# Fitting an antibody Fv to a Bacillaceae DUF2536 protein

The antibody covered one side of a helix, the neighboring strands and the chain ends of a DUF2536 family protein from Bacillaceae. This surface mixed nonpolar side chains with acidic and polar ones.

Target sequence: MLISSNTLKDKVEFFEANDLSTLEKQIAKKIDDNQAIMLEVHHVSHEVTIEPKTGKKVYSAVVHFKGVK

Starting Fv: VH: QVQLQESGPGLVKPSETLSLTCSVSGASISDALSIWIRQPAGKGLEWIGRFLVGINPKYNPSLRSRVTMSVDTSKNQFSLKLTSVTAADTAVYYCARSDPESRSTLYFPYWGQGTLVTVSS VL: DIQMTQSPATLSASVGDRVSITCRASQSIFLSLAWYQQKPGKAPKLLIYKASNLQSGVPSRFSGSGSGSEFTLTISSLQPDDFAIYYCQQTLILPTTFGQGTKVEIK

The predicted pose of the binder on its target:
Amino acid sequence: MLISSNTLKDKVEFFEANDLSTLEKQIAKKIDDNQAIMLEVHHVSHEVTIEPKTGKKVYSAVVHFKGVK
Amino acid sequence: QVQLQESGPGLVKPSETLSLTCSVSGASISDALSIWIRQPAGKGLEWIGRFLVGINPKYNPSLRSRVTMSVDTSKNQFSLKLTSVTAADTAVYYCARSDPESRSTLYFPYWGQGTLVTVSS
Amino acid sequence: DIQMTQSPATLSASVGDRVSITCRASQSIFLSLAWYQQKPGKAPKLLIYKASNLQSGVPSRFSGSGSGSEFTLTISSLQPDDFAIYYCQQTLILPTTFGQGTKVEIK
């Protein structure tokens, strides 16, 4: 049975990984978990930065999940 | 075993309200998302809205001012109303349902057969 | 809204051919993509969900791949039953949106 989400609040989740494939899998799992309780994706931002000491890329995302009224 | 069947008038006059009902057998409409999707002749698919019993519906912003979805749990049916119709609303209308075990995603393993609604004088 | 663009619009191939259909999203949708088959006069039939998972009852010659903004549906050995229009769908953000379709014609 689906859980009523008319009392659920928004969540903002942060993700970071050393490669894009790993980041995408982390996000997909959280989307699936949150959609099961009717927290639906509202906004996504993604960024790639370079760690100054190592020169390695860091892949990050912020996903805003919206509660349903 | 789960089956969905659309019903309602096939002809609607311009400016009037299109009303459709989806009857669900083999499962409770309370257990999964109930969805309406439409397809104009020879064109792609347009999601209209989704409803889950106990939660406010969500509608496509392009149609939101004219759309209402509702449910009758005693009849295991859900319905669509689209007001102020024009010829652009002529399409095959499908009801659909999410997978209750994977209800967290917006893909649809269950569809009705579709019903053509024509908007014409 | 996330725009979904399919290519090619029409694909002609012979029975036994390996064919591929591409779907592009206007932004990353990660793995949130589904594929449907639609035959004339029938409702769409779900083939693939979450980019690469085969729906129960769908022949194993169908497969999905890709992530982010580019996805591919592949039919490894085209059969006469595969004549249809194929649609991709992004399932990440409401309104969920579909590609414009790819018609697969058997030579």

Heavy-chain and light-chain residues are marked HC and LC, unmarked residues belong to the target, and numbering is sequential along each chain. Each mutant was built on the working design, the best so far, and compared with it. All structures and changes in binding were predicted, not measured.

## 1. HC A32V/T105S and LC L94Y

HC A32, HC T105 and LC L94 only grazed the target, at L2, Q35 and E40 respectively. With all three replaced, the modelled interaction was essentially unchanged, and the starting Fv remained the working design. LC Y94 lay against E40 and hydrogen-bonded to it, while HC V32 made no consistent contact. Added contacts did not guarantee a gain.

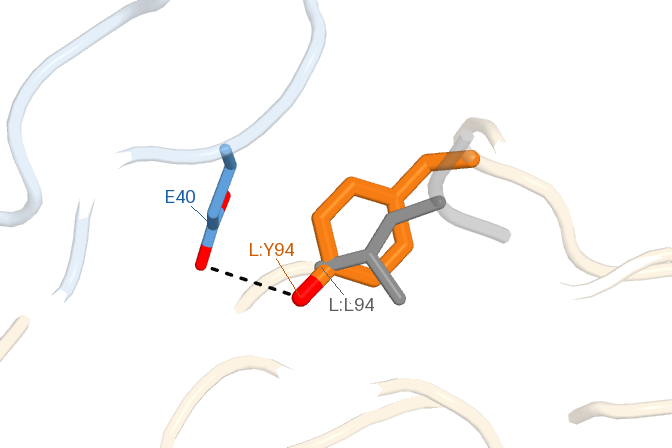
LC L94Y beside target E40, with the old side chain gray, the new one orange and target residues blue. Here and below, any dashes link polar atoms that lie close in one sampled model; only those that persist from model to model count as bonds in the text.

## 2. HC S104D and LC L31E/I93T

HC S104 rested against Q35, LC L31 against A28 and LC I93 against V41. The modelled interaction weakened, so the mutant was dropped. It could not be placed reliably on the target. Two new carboxylates near an acidic surface, or the loss of two nonpolar side chains, may have been responsible.

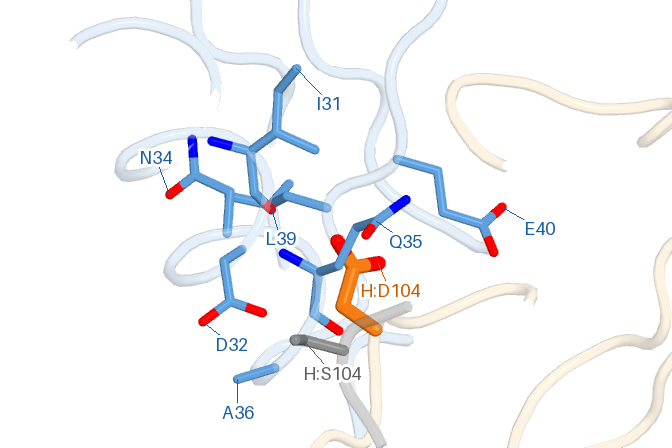
HC S104D near target D32, Q35 and E40, with the mutant laid onto the earlier pose.

## 3. HC N56E

In CDR-H2, HC N56 touched K69 and hydrogen-bonded to its backbone. Glutamate strengthened the modelled interaction, and this mutant became the working design. HC E56 had no persistent target contact, so the contacts did not explain the gain. Longer-range attraction to the positively charged K69 was one possibility.

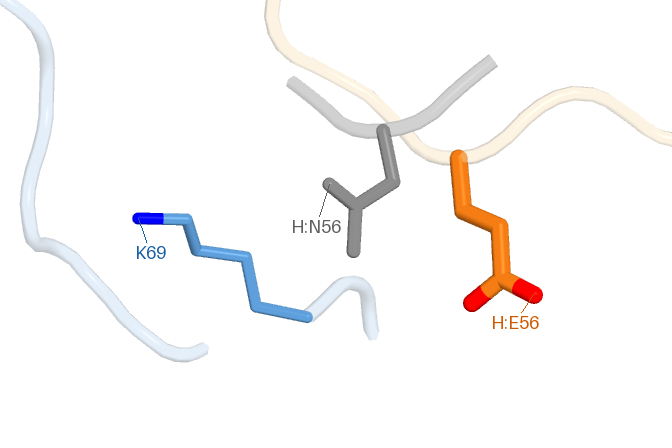
HC N56E beside target K69.

## 4. LC I93Y

LC I93, in CDR-L3, lay against the strand residues V41 and H42. Tyrosine made the modelled interaction far weaker and was rejected. No dependable binding geometry emerged, but this lone substitution suggested that a compact aliphatic side chain suited the strand better than a long aromatic one.

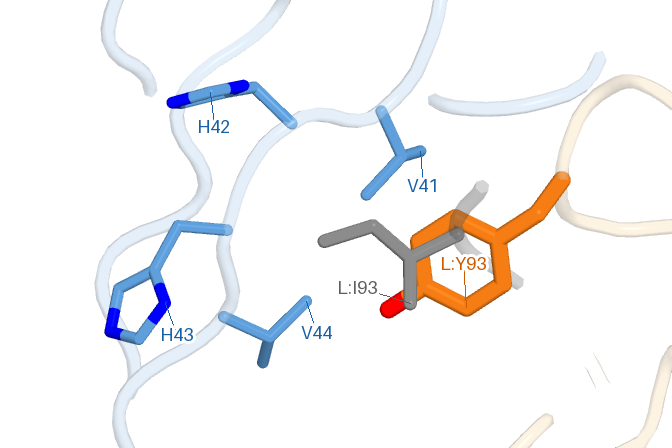
LC I93Y beside target V41, H42, H43 and V44.

## 5. HC T105S and LC K50R/T91Y

LC K50 formed a salt bridge with D32, while HC T105 and LC T91 brushed Q35. The modelled interaction became much weaker, and the mutant was discarded. Its placement was uncertain. Arginine preserved the charge, so crowding by the larger side chains was a plausible cause, though none was tested alone.

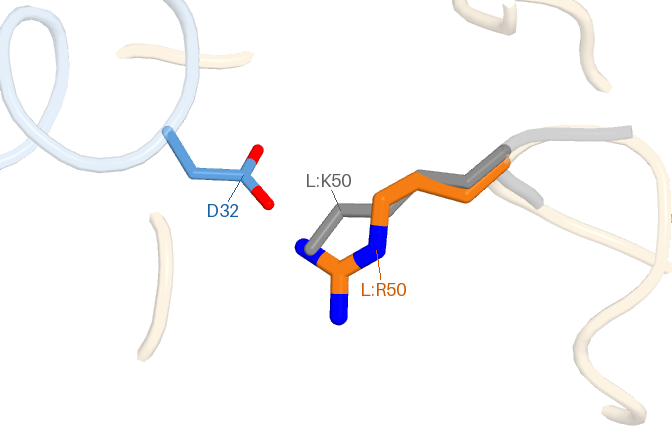
LC K50R near target D32, with the mutant laid onto the earlier pose.

## 6. LC L31S

LC L31, in CDR-L1, contacted the small helix residue A28. Serine sharply weakened the modelled interaction and was not kept. The complex could no longer be modelled with confidence. Leucine's size and shape may have helped seat the loop against the helix.

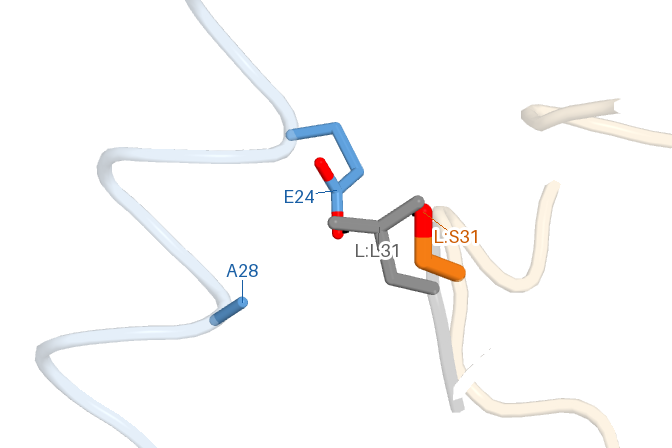
LC L31S near target E24 and A28.

## 7. HC G54D and LC L92T/L94I

LC L92 sat against V41, whereas HC G54 and LC L94 made only glancing contact with K69 and E40 respectively. A far weaker modelled interaction left the working design in place. The mutant had no reliable orientation. Threonine may have covered V41 poorly, although losing glycine's backbone freedom could also have mattered.

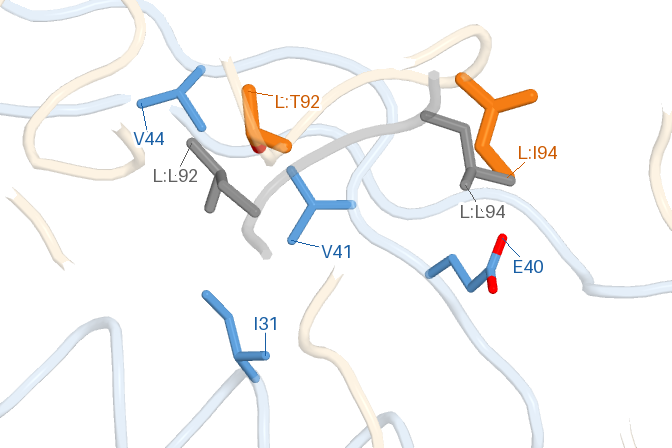
LC L92T/L94I near target I31, E40, V41 and V44.

## 8. HC S104T and LC F30L/L31M

HC S104 now hydrogen-bonded to the Q35 backbone and touched Q35 and M38. LC F30 spanned E24, I27 and V44, and LC L31 met A28. These substitutions greatly weakened the modelled interaction and were set aside. No trustworthy structure resulted. Leucine perhaps could not bridge helix and strand as the ring had, but the three effects were inseparable.

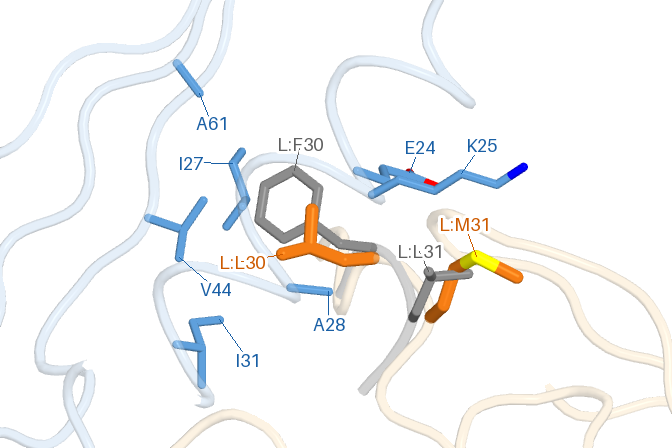
LC F30L/L31M near target E24, I27, A28 and V44.

## 9. HC S104N and LC Q27V/K50F

HC S104 engaged Q35 and M38, LC K50 paired with D32, and LC Q27 had no regular target partner. The modelled interaction was much weaker, so none of these substitutions went forward. The binding arrangement was unresolved. Phenylalanine could not form the D32 salt bridge, a likely cost but not an isolated one.

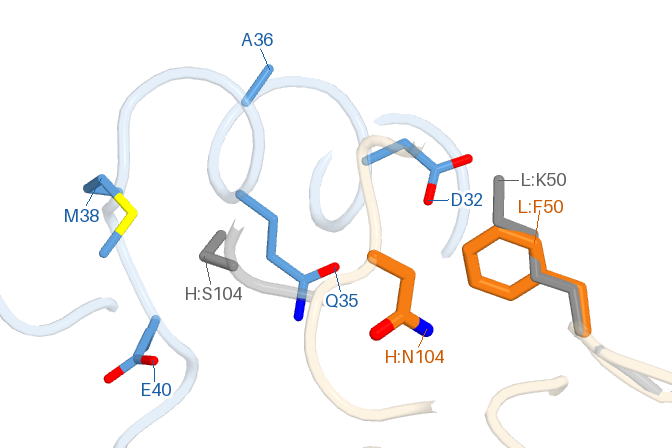
HC S104N and LC K50F near target D32, Q35 and M38, with the mutant laid onto the earlier pose.

## 10. HC S104L

Here only HC S104 changed, the CDR-H3 residue that touched Q35 and M38 and bonded to the Q35 backbone. The modelled interaction grew stronger, and leucine joined the working design. HC L104 lost the hydrogen bond but retained both neighbors and reached V68. HC I55 gained contact with K69, while HC L52 left M38 and LC L31 left A28. Covering the nonpolar M38 and V68 probably outweighed these losses, something the smaller or more polar residues tried here were less suited to do.

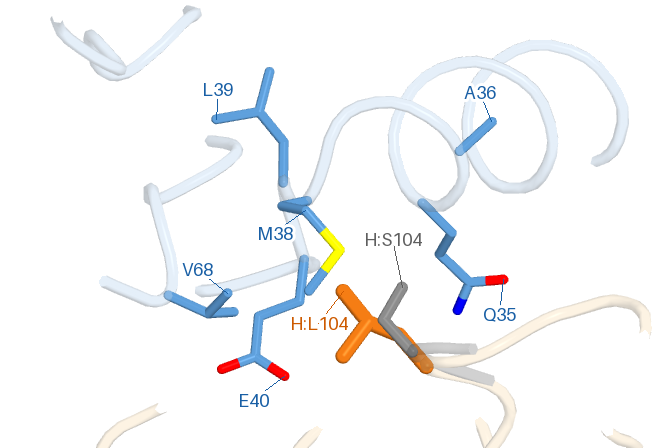
HC S104L near target Q35, M38, L39 and V68.

## 11. LC S28T/F30Y

LC S28 skimmed H46, and LC F30 by now contacted E24, I27, V44, H46 and A61. Together the substitutions strengthened the modelled interaction, and both were carried forward. LC Y30 kept those neighbors except A61 and hydrogen-bonded to H46, while LC T28 remained peripheral. Elsewhere, the HC R103 backbone gained a hydrogen bond to Q35, and LC S67 lost one to E24. Keeping the ring while adding a polar anchor was a likely benefit, though threonine may have contributed.

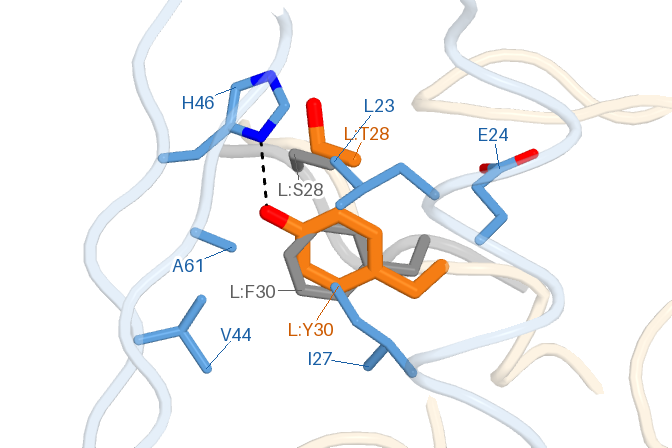
LC S28T/F30Y near target E24, I27, V44 and H46.

## 12. HC S102Q

HC S102, in CDR-H3, had only marginal contact with Q35. With glutamine, the modelled interaction became far weaker, so serine stayed. The binder shifted on the target, HC Q102 found no lasting partner, and the bond from HC R103 to Q35 disappeared. The small serine may have mattered more for loop shape than for direct contact.

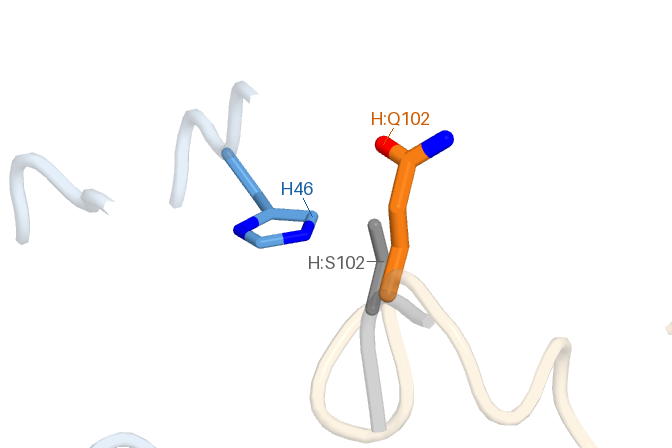
HC S102Q and target H46, with the old binder laid onto the new pose.

## 13. HC L33G/I55V and LC S32K

HC L33 no longer had a consistent target contact, HC I55 lay against V68 and K69, and LC S32 grazed I31. The combination gave a stronger modelled interaction and became the working design. LC K32 stretched across A28 and I31, hydrogen-bonded to the A28 backbone and formed a salt bridge with D32. HC V55 kept both neighbors, HC G33 stayed out of contact, and HC R103 lost its bond to Q35. Lysine's hydrocarbon stem and charged tip offered the clearest explanation, although its share was not isolated.

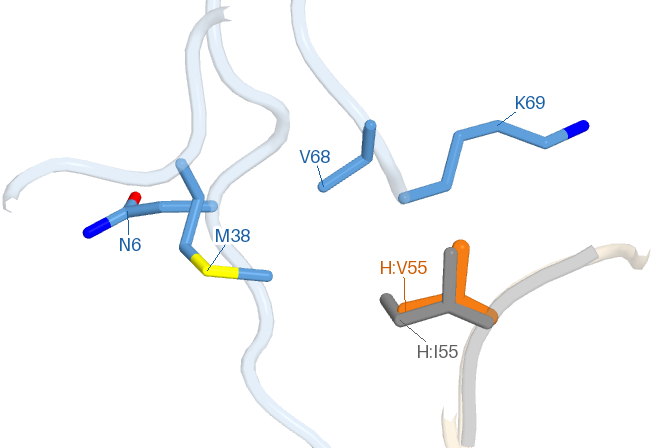
HC I55V near target M38, V68 and K69.

## 14. HC L104N and LC Y30I/I93R

HC L104 covered Q35, M38, L39 and V68. LC Y30 spanned E24, I27, V44 and H46, and LC I93 met V41 and H42. Replacing them weakened the modelled interaction greatly, and the mutant was abandoned. HC N104 made only a hydrogen bond to Q35, LC I30 touched only the helix at I27, A28 and I31, and LC R93 kept just V41. Reduced coverage at all three sites probably added up.

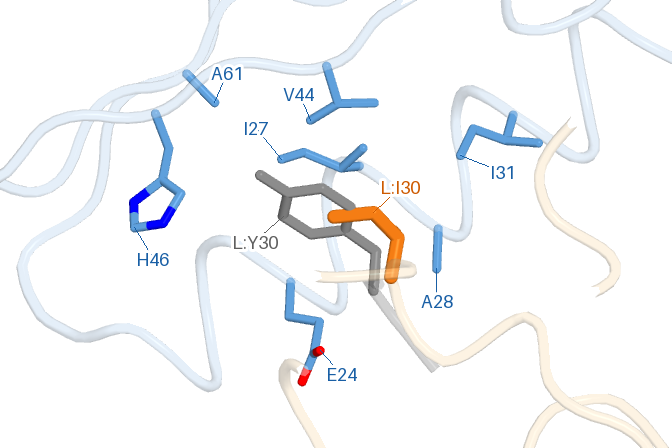
LC Y30I near target I27, A28, I31, V44 and H46.

## 15. LC L31Y/K32I

LC L31 now rested against E24, while LC K32 engaged A28, I31 and D32. The modelled interaction turned much weaker, and neither substitution was retained. No confident placement was found. Isoleucine could supply neither of lysine's polar bonds, and tyrosine may have fitted poorly against the helix.

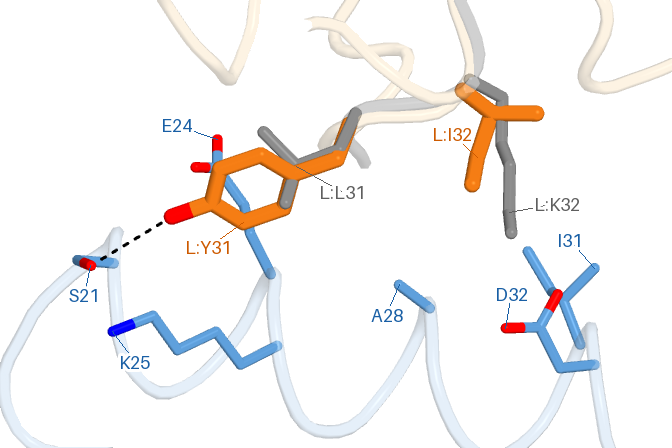
LC L31Y/K32I near target E24, A28, I31 and D32.

## 16. HC T105R and LC K32S/K50R

HC T105 lightly touched Q35. LC K32 and LC K50 both formed salt bridges with D32, and the former also contacted A28 and I31. This mutant's modelled interaction was far weaker, so the working design stood. Both new arginines paired with D32 and LC L31 gained contact with K25, but LC S32 merely brushed I31. Charge pairing alone apparently did not replace lysine's fit along the helix, though the arginines may have carried their own costs.

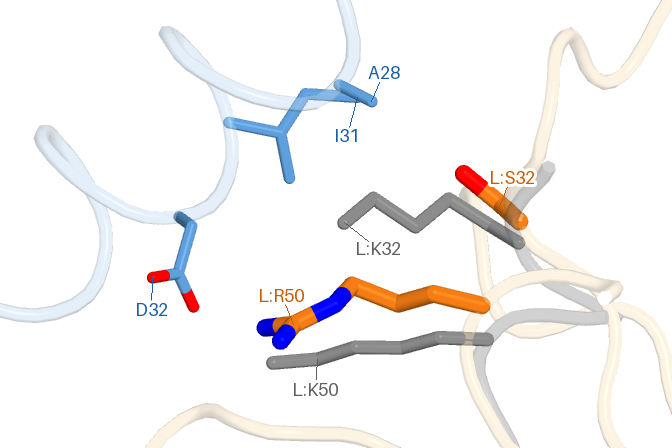
LC K32S/K50R near target A28, I31 and D32.

## The final design and the target's preferences

The best design was mutant 13, carrying HC L33G/I55V/N56E/S104L and LC S28T/F30Y/S32K. Its modelled interaction was far stronger than the starting Fv's, and its interface was predicted with confidence.

Final Fv: VH: QVQLQESGPGLVKPSETLSLTCSVSGASISDAGSIWIRQPAGKGLEWIGRFLVGVEPKYNPSLRSRVTMSVDTSKNQFSLKLTSVTAADTAVYYCARSDPESRLTLYFPYWGQGTLVTVSS VL: DIQMTQSPATLSASVGDRVSITCRASQTIYLKLAWYQQKPGKAPKLLIYKASNLQSGVPSRFSGSGSGSEFTLTISSLQPDDFAIYYCQQTLILPTTFGQGTKVEIK

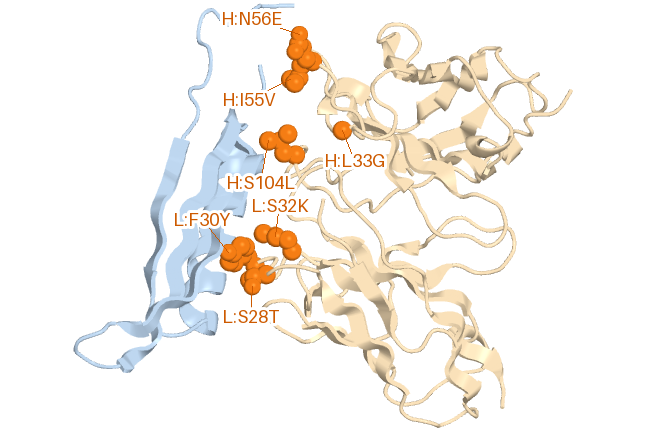
The final complex, with the target pale blue, the binder pale orange and side chains that differ from the start shown as orange spheres.

Along the helix, the predictions favored an aromatic ring at LC 30, with tyrosine linking E24 and I27 to V44 and H46. They also favored leucine at LC 31 and lysine at LC 32, the latter covering A28 and I31 and sharing D32 with LC K50. On the strand, the favored designs kept aliphatic LC L92 and LC I93 against V41, and the untested HC R50 paired with E40.

Around M38, L39 and V68, the predictions favored nonpolar leucine at HC 104. HC V55 covered V68 and K69, and the acidic HC E56 touched K69 in the final model.

The clearest substitutions to avoid, each tested alone, were LC L31S, LC I93Y and HC S102Q. Combinations that removed the LC 30 ring, either lysine facing D32 or the leucine at HC 104 were also disfavored. Overall, the predictions favored well-fitted nonpolar coverage, with polar groups added where the target offered a partner.